# Designing a Minibinder for an Archaeal MaoC-like Protein

How does a small protein grip a surface where greasy side chains sit among charged ones? Covering hydrophobic groups releases ordered water, but covering a charge or a backbone amide is costly unless the binder supplies a partner for it. This is the problem posed by our site on an archaeal MaoC-like domain-containing protein. All structures and outcomes here come from a structure prediction model, so real binding may differ.

Target sequence: MVNKIRAIEIKDFIGKKFFTRWSKVTQEEINKFADITKDHQFIHVNPERAKLSIYGKTVAHGFYVLSMLGFFTLQNGDTDSMQFYITDAKTIINYGFDKIRFISPVPAGSLIRDVSFISKVELVKRGMKFTSNHTIEIKGQEKPAVIADWINLLIL

Starting binder, 72 residues: SLEDFLEKLGVKEQLKKLTDKAKKKMKDKKAFEALKKKVDDYLDAASKGKMTEESAFMSAFDIVNALEDAID

Predicted structure:
Amino acid sequence: MVNKIRAIEIKDFIGKKFFTRWSKVTQEEINKFADITKDHQFIHVNPERAKLSIYGKTVAHGFYVLSMLGFFTLQNGDTDSMQFYITDAKTIINYGFDKIRFISPVPAGSLIRDVSFISKVELVKRGMKFTSNHTIEIKGQEKPAVIADWINLLIL
Amino acid sequence: SLEDFLEKLGVKEQLKKLTDKAKKKMKDKKAFEALKKKVDDYLDAASKGKMTEESAFMSAFDIVNALEDAID
């Protein structure tokens, strides 16, 4: 369900956690990402060589796992999804990140999800920045795949 | 309270930060004192509950714009 709110109502969501459903990271998806980004390192795309590596199988590109933040925010119909429609905004700009850490490799076939919350808002000249804290978890593992502080600029 | 509302939006922290930066960067000290007075008057009105949440938000936005314009 999309949260229809005005910009000032973002305050009501600061610290509120959202959990996505689990999604599988497949070898096919990894291979497609490799083709698009032209990053065909054997640890991603060559199962025979990767099984001899310290990972024991192929692993997803860290950037692929990070790029899934767009997918996680668009999980319509998931009541735990963090998706906002800001009714009084002209636009929302992907401003960037304050922090990204690639903590754990994601083997092909793993299930991942995003756990997120808005940690900070800041009034600026063109509107409002809001920072969301994201932890991309790997099912069955204590350490996450990725942690990131994602900044969006809401133009008012 | 109105102060709690503004605190959750980081308004007081942002106004302090930008006012400190404007003090360091503005050559026209009379213009700076005018901006500082706007900030101080806004915070005083907010502490006394003399604005609605919406008008407080819009006024803060206008003051932030003025401070950032002065710093640029």
């Amino acid at each position: 369900m999309v949260n229809k709110i005005r910009a000032i109502e973002i305050k009501d969501f600061i610290g509120k956690k959202f959990f996505t459903r689990w999604s599988k990271v497949t070898q096919e998806e990894i291979n497609k990402f490799a083709d698009i980004t032209k990053d065909h390192q054997f640890i991603h795309v060559n199962p025979e060589r990767a099984k001899l590596s310290i990972y024991g199988k192929t692993v997803a590109h860290g950037f692929y796992v990070l790029s899934m933040l767009g997918f996680f925010t668009l999980q319509n119909g998931d009541t735990d999804s963090m998706q906002f429609y800001i009714t009084d905004a002209k636009t929302i700009i992907n401003y960037g990140f304050d922090k990204i850490r690639f903590i754990s490799p994601v083997p092909a076939g793993s299930l991942i999800r995003d756990v997120s919350f808005i940690s900070k808002v800041e009034l600026v000249k063109r509107g409002m920045k809001f920072t969301s804290n994201h932890t991309i978890e790997i099912k069955g593992q204590e350490k996450p795949a990725v942690i990131a502080d994602w900044i969006n600029l809401l133009i008012l | 309270s109105l102060e709690d509302f503004l605190e959750k939006l980081g308004v007081k922290e942002q106004l302090k930060k930008l006012t400190d930066k404007a003090k360091k960067k503005m050559k026209d000290k009379k213009a700076f004192e005018a901006l500082k007075k706007k900030v101080d008057d806004y915070l005083d009105a907010a502490s006394k509950g003399k604005m609605t949440e919406e008008s407080a938000f819009m006024s803060a936005f206008d003051i932030v714009n003025a401070l950032e314009d002065a710093i640029d």

The site combines a helical stretch of the target (I8, K11, D12, with R6 just before it), strand residues V121, E122, L123 and M128, the V124–G127 loop, and the terminal L156. The binder faces it with helices 1, 2 and 4. Each step is compared with the parent sequence, meaning the best design so far, and only improvements are carried forward.

## Step 1: Q14->Y

The mutation Q14->Y, in binder helix 2, ranks lower than the parent sequence. Glutamine lies against target E122 and hydrogen-bonds to both that residue and the backbone of L123. With tyrosine, the model cannot place the binder reliably. A rigid ring probably cannot reproduce the amide's bonding geometry.

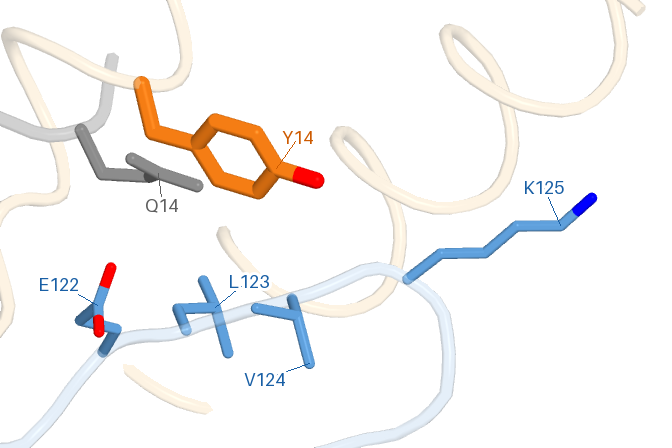
Q14->Y beside target E122–K125, with the old side chain gray, the new one orange and target residues blue. Dashes in these pictures mark polar contacts in a single prediction; only those that persist from model to model count as bonds in the text.

## Step 2: N65->F

N65->F, in helix 4, gives a predicted loss. The small, polar asparagine rests against target K125, whereas the phenylalanine variant has no dependable docked structure. A large hydrophobic ring may fit poorly beside this charged loop.

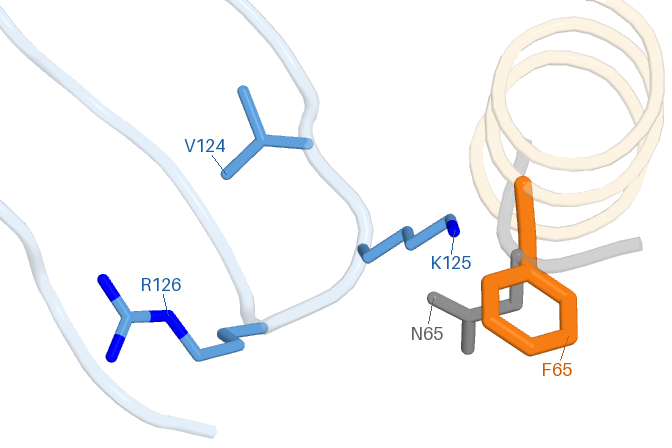
N65->F with target V124, K125 and R126.

## Step 3: V64->D

With V64->D, predicted binding is weaker. This helix 4 valine nestles against target L123 and V124, and replacing it leaves the binding mode uncertain. The likely cost is stripping water from a carboxylate that finds only hydrocarbon in return.

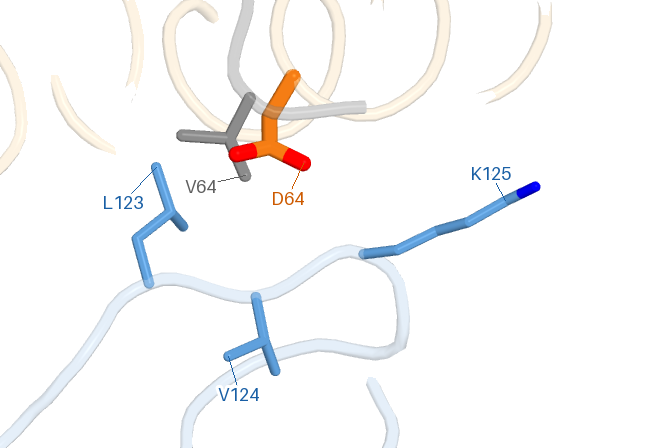
V64->D with target L123, V124 and K125.

## Step 4: A60->I and F61->V

Together, A60->I and F61->V make a poorer predicted binder. In helix 4, A60 only grazes target L123, while F61 covers R126 and G127. No convincing complex emerges for the variant. Both new residues are beta-branched, which helices tend to disfavor, but we cannot assign the loss to either one.

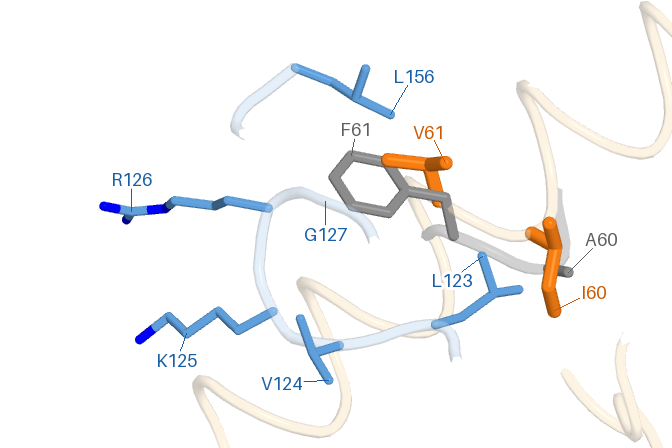
A60->I and F61->V with target L123–G127 and L156.

## Step 5: F57->L

The calculation disfavors F57->L. From helix 4, the phenylalanine reaches a hydrophobic cluster formed by target I8, L123, M128 and L156. With leucine, the docking becomes doubtful. Since leucine is also hydrophobic, the ring's size and flat shape appear to matter.

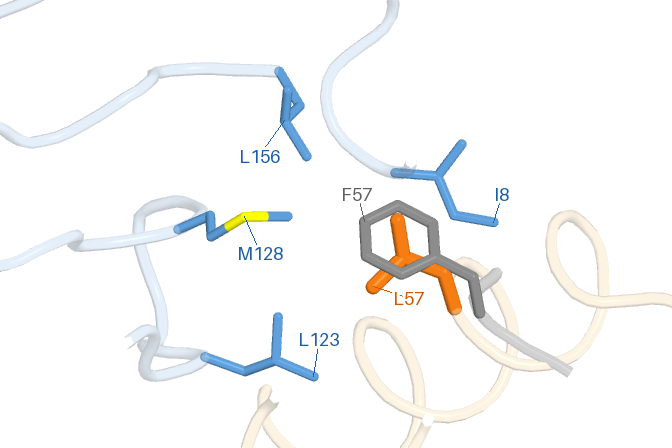
F57->L with target I8, L123, M128 and L156.

## Step 6: F61->Y

F61->Y leaves the ranking essentially unchanged. Tyrosine keeps the contacts with target R126 and G127 and also reaches L156. Its hydroxyl shows no hydrogen bond to the target, and the extra contact brings no evident benefit, so the parent sequence keeps F61.

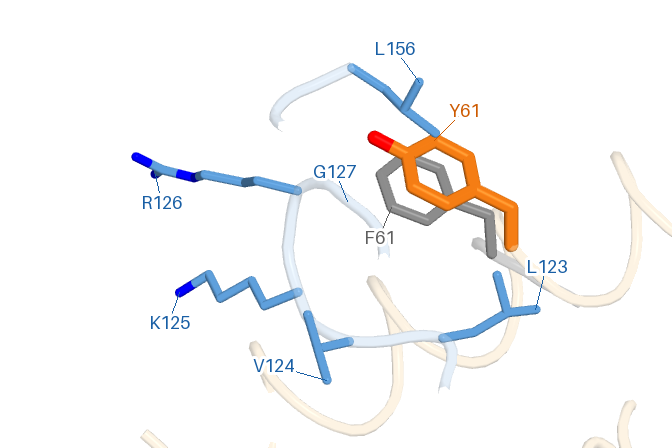
F61->Y with target L123–G127 and L156.

## Step 7: E54->D

Predicted binding is about the same after E54->D. Glutamate and the shorter aspartate both form a salt bridge from helix 4 to target R6, presumably because the long, flexible arginine can meet either. The mutation is not retained here.

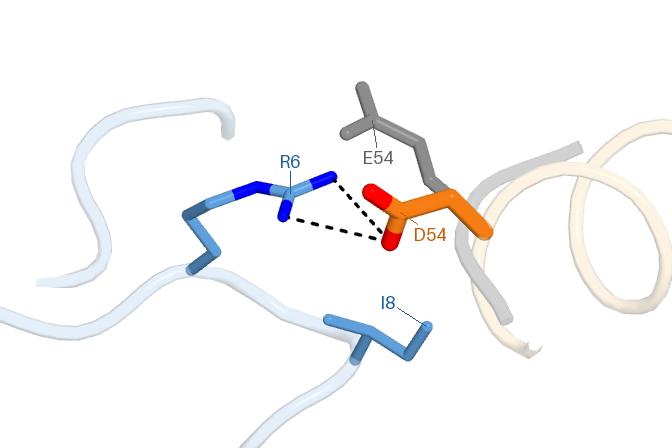
E54->D with target R6 and I8.

## Step 8: E54->Q

E54->Q ranks lower. Glutamine has nearly the shape of glutamate but lacks the charge needed for the salt bridge to target R6, and the model no longer settles on a complex. Read alongside step 7, this suggests that charge matters more than length at this position.

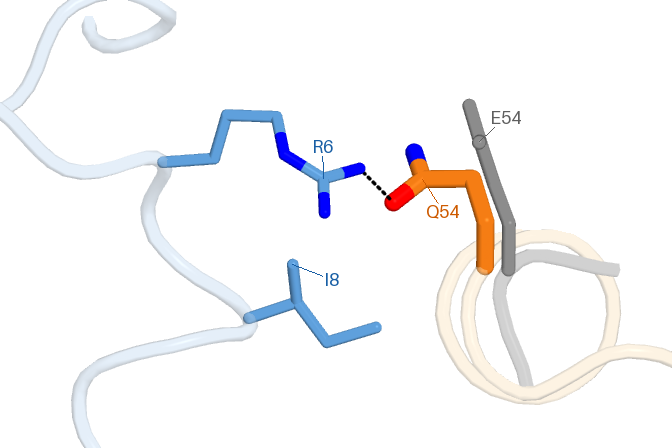
E54->Q with target R6 and I8.

## Step 9: D72->G

The calculation is indifferent to D72->G. This is the binder's last residue, in the tail beyond helix 4, and neither side chain nor glycine backbone makes a persistent target contact here. With little to gain or lose, the parent sequence stands.

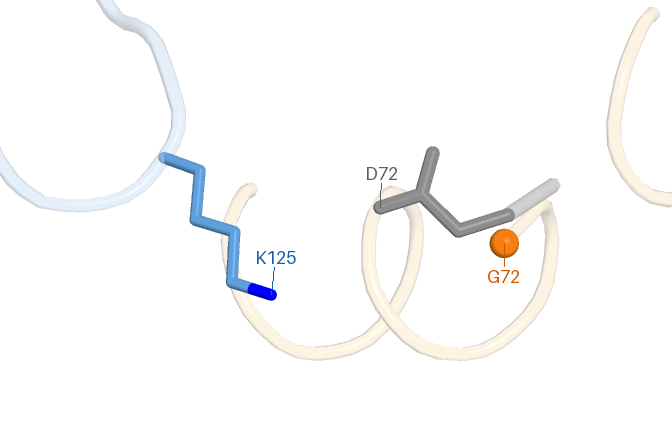
D72->G with target K125.

## Step 10: F57->V and D69->V

Combining F57->V with D69->V brings a predicted loss. The pair removes the ring from the target's hydrophobic cluster and the helix 4 carboxylate that pairs with target K125. The resulting placement is unreliable. Step 5 makes position 57 a suspect, but either mutation could be responsible.

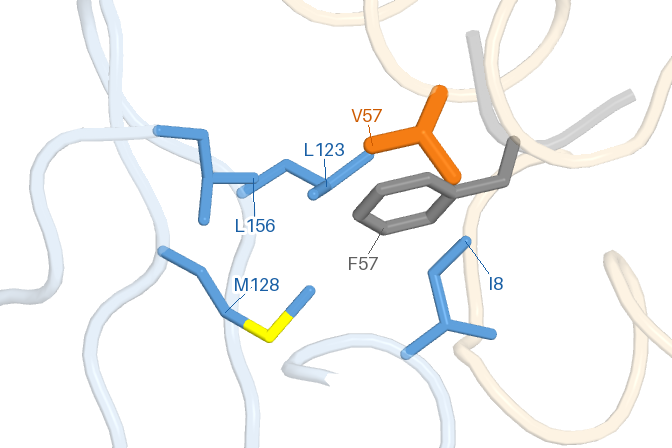
F57->V with target I8, L123, M128 and L156.

## Step 11: D69->Y

D69->Y is a poorer predicted binder than the parent sequence. Aspartate forms a salt bridge with target K125, which neutral tyrosine cannot do, and the variant lacks a trustworthy binding mode. With position 69 changed alone, we have reason to think that its charge is useful.

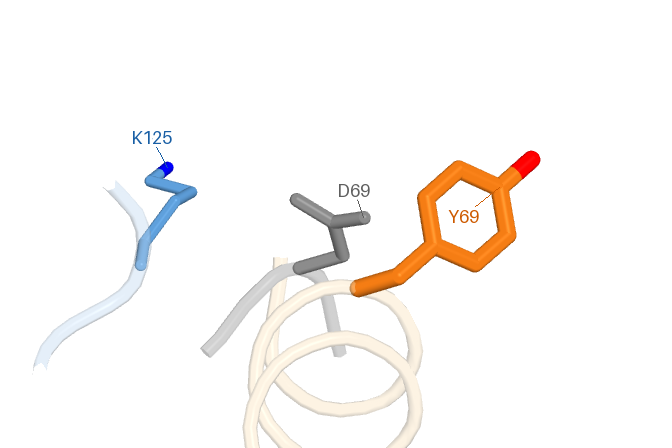
D69->Y with target K125.

## Step 12: F57->I and D69->R

Predicted binding weakens with F57->I and D69->R. Isoleucine offers less surface than phenylalanine to target I8, L123, M128 and L156, while arginine puts a positive charge where aspartate paired with K125. The model finds no clear docking, and the two plausible penalties cannot be separated.

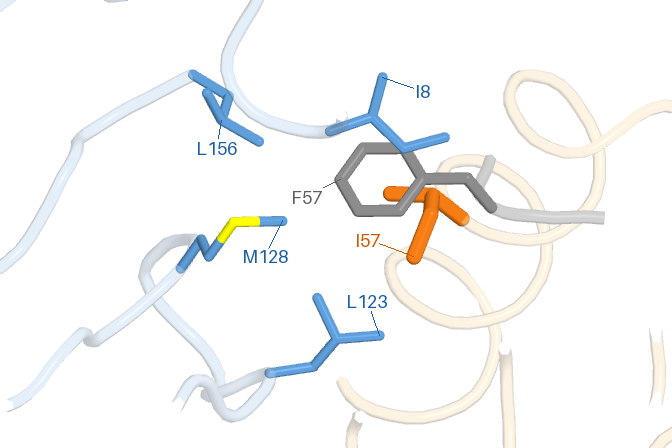
F57->I with target I8, L123, M128 and L156.

## Step 13: F61->L

F61->L ranks higher and becomes the parent sequence. Phenylalanine touches target R126 and G127, whereas leucine touches just G127, so the contacts alone do not explain the gain. Perhaps a smaller side chain that suits a helix sits more easily against the loop. The valine of step 4 is no test of that idea, since it came with another mutation.

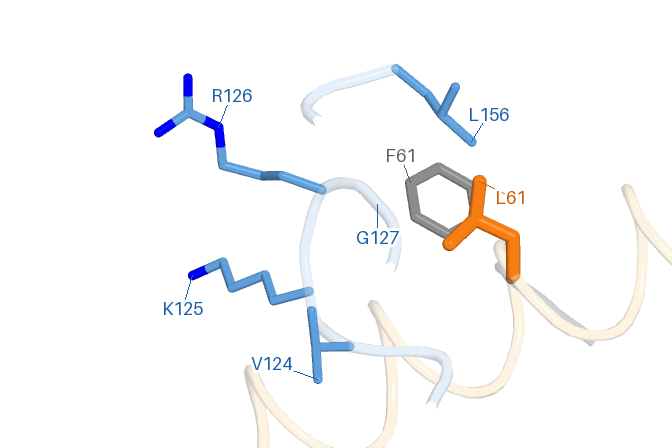
F61->L with target V124–G127 and L156.

## Step 14: E54->L

E54->L is disfavored by the calculation. Leucine offers target R6 no salt bridge, and the binder's position becomes uncertain. Both uncharged replacements at position 54 rank lower while aspartate holds level, which strengthens the case for an acid.

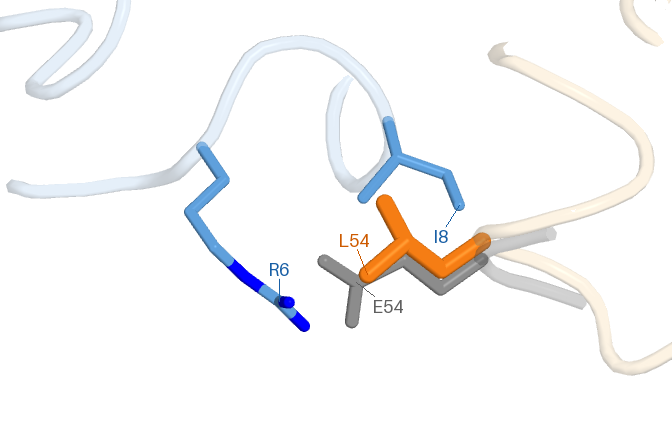
E54->L with target R6 and I8.

## Step 15: E53->V

For E53->V, the result is a predicted loss. This helix 4 glutamate only brushes target I8 and K11, and valine keeps just the faint contact with I8. Elsewhere, binder K17 loses its salt bridge to target E122. Removing a negative charge near K11 may shift the binder enough to disturb that distant pair.

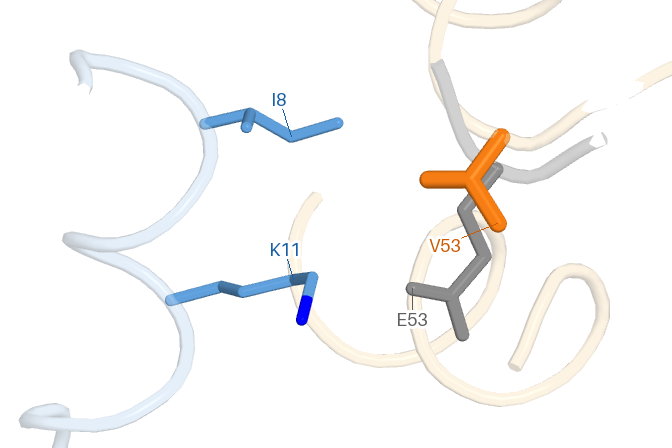
E53->V with target I8 and K11.

## Step 16: L9->F

L9->F, in helix 1, produces a large predicted gain and joins the parent sequence. Leucine touches only target K11 at this stage. Phenylalanine keeps that contact and extends to V121, E122, L123 and M128, apparently filling hydrophobic space along the strands.

The surrounding interface also rearranges. Binder K8 now lies against target K11, and binder D4 forms a salt bridge with K11, although it also approaches the like-charged D12. Binder Q14 and K17 lose their interactions with target E122. The new contacts evidently outweigh these costs.

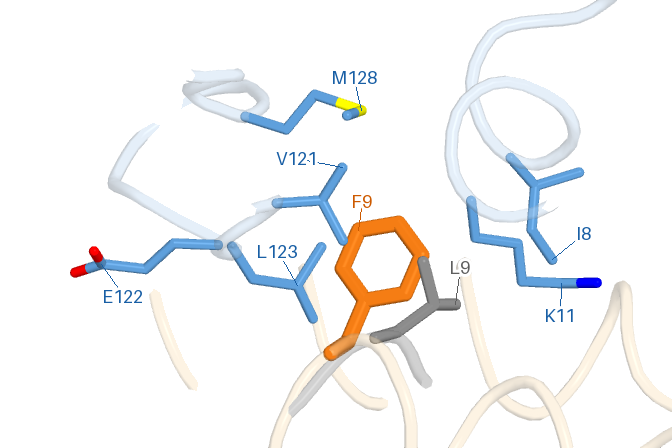
L9->F with target I8, K11, V121, E122, L123 and M128.

## Step 17: D69->E

D69->E makes no appreciable difference to the ranking. Glutamate preserves the salt bridge to target K125 and adds some packing against it. As at position 54, either acid seems to serve, and the parent sequence keeps D69.

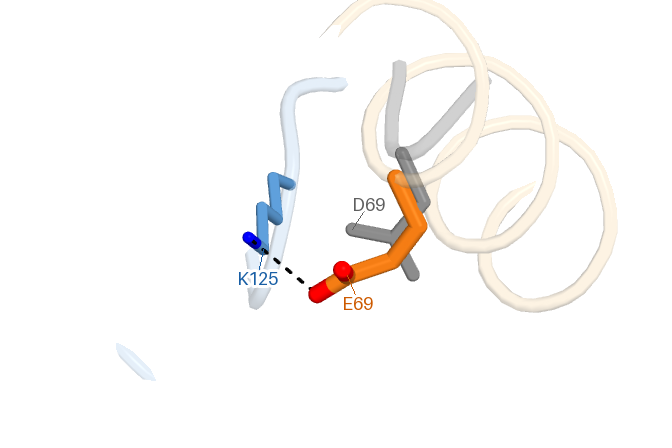
D69->E with target K125.

## Step 18: Q14->N and E54->D

With Q14->N and E54->D, predicted binding is stronger, and both are carried forward. Asparagine keeps the hydrogen bond to the backbone of target L123, and aspartate keeps the salt bridge to R6. Unchanged partners offer no direct explanation, though shorter side chains may lose less freedom on binding. E54->D was neutral in step 7, which hints at N14, but that was a different parent sequence, so the credit stays with the pair.

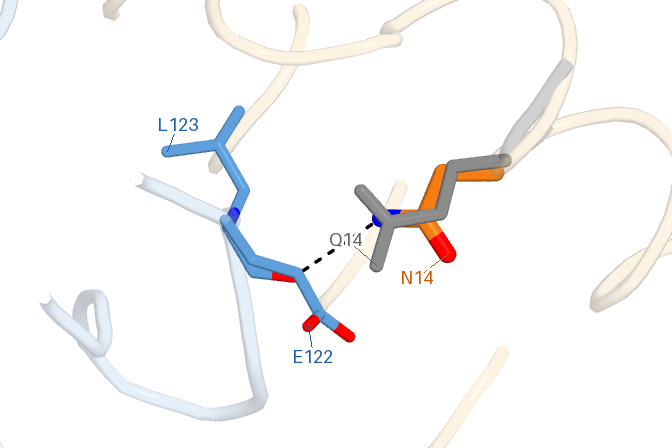
Q14->N with target E122 and L123.

## Step 19: F57->Y and N65->P

The variant with F57->Y and N65->P ranks far lower. In the parent sequence, F57 contacts target I8, L123 and L156, and N65 now hydrogen-bonds to the backbone of R126. The variant docks differently, with Y57 against target R49 and L52 and P65 making no lasting contact. Proline may distort helix 4, and a hydroxyl may be unwelcome in the hydrophobic cluster, but neither effect is isolated.

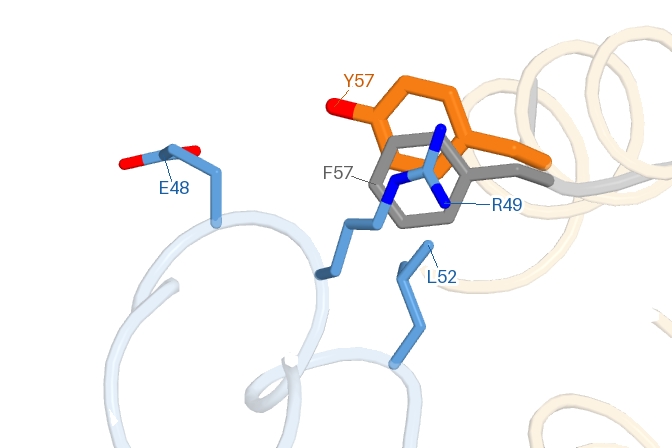
F57->Y with target E48, R49 and L52, the old binder being laid onto the new pose.

## What this target wants from a binder

The best design is the one from step 18, carrying L9->F, Q14->N, E54->D and F61->L. It ranks far higher than the start, and its interface is predicted with confidence.

Final sequence: SLEDFLEKFGVKENLKKLTDKAKKKMKDKKAFEALKKKVDDYLDAASKGKMTEDSAFMSALDIVNALEDAID

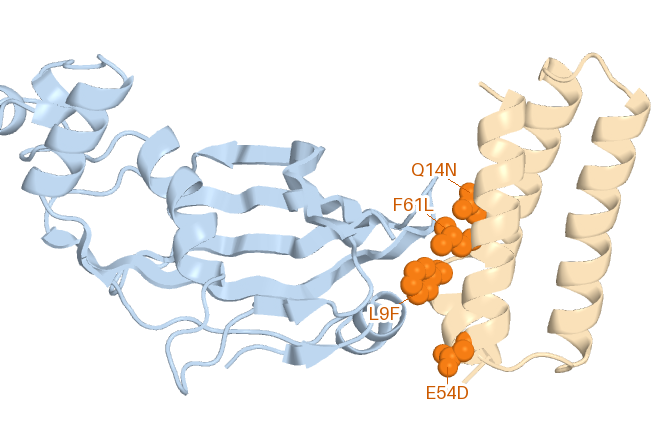
The final complex, with the target pale blue, the binder pale orange and side chains that differ from the start as orange spheres.

The predictions favor a hydrophobic center built on phenylalanines at binder positions 9 and 57. Both touch target I8 and L123, with F9 extending to V121 and M128, and F57 to L156. Binder V64 covers target L123 and V124, while leucine is preferred to an aromatic ring at position 61, against G127 and L156. Binder F5 also lies on target I8 and K11, though it is never varied.

Around this center, the calculation favors acids facing the target's basic residues: position 54 opposite R6, position 69 opposite K125, and E53, which pairs with K11 in the final model. Either acid is tolerated at 54 and 69. Binder D72 also reaches K125 in the final model, although removing it earlier made little difference. Small amides suit positions 14 and 65, where they bond to the backbone of target L123 and R126.

The predictions argue against neutralizing positions 53, 54 or 69, putting a charge at 64, shrinking the ring at 57, or replacing the amides at 14 and 65 with aromatic rings. They favor a binder that fills the hydrophobic center closely and meets its polar rim with opposite charges and compact hydrogen-bonding groups.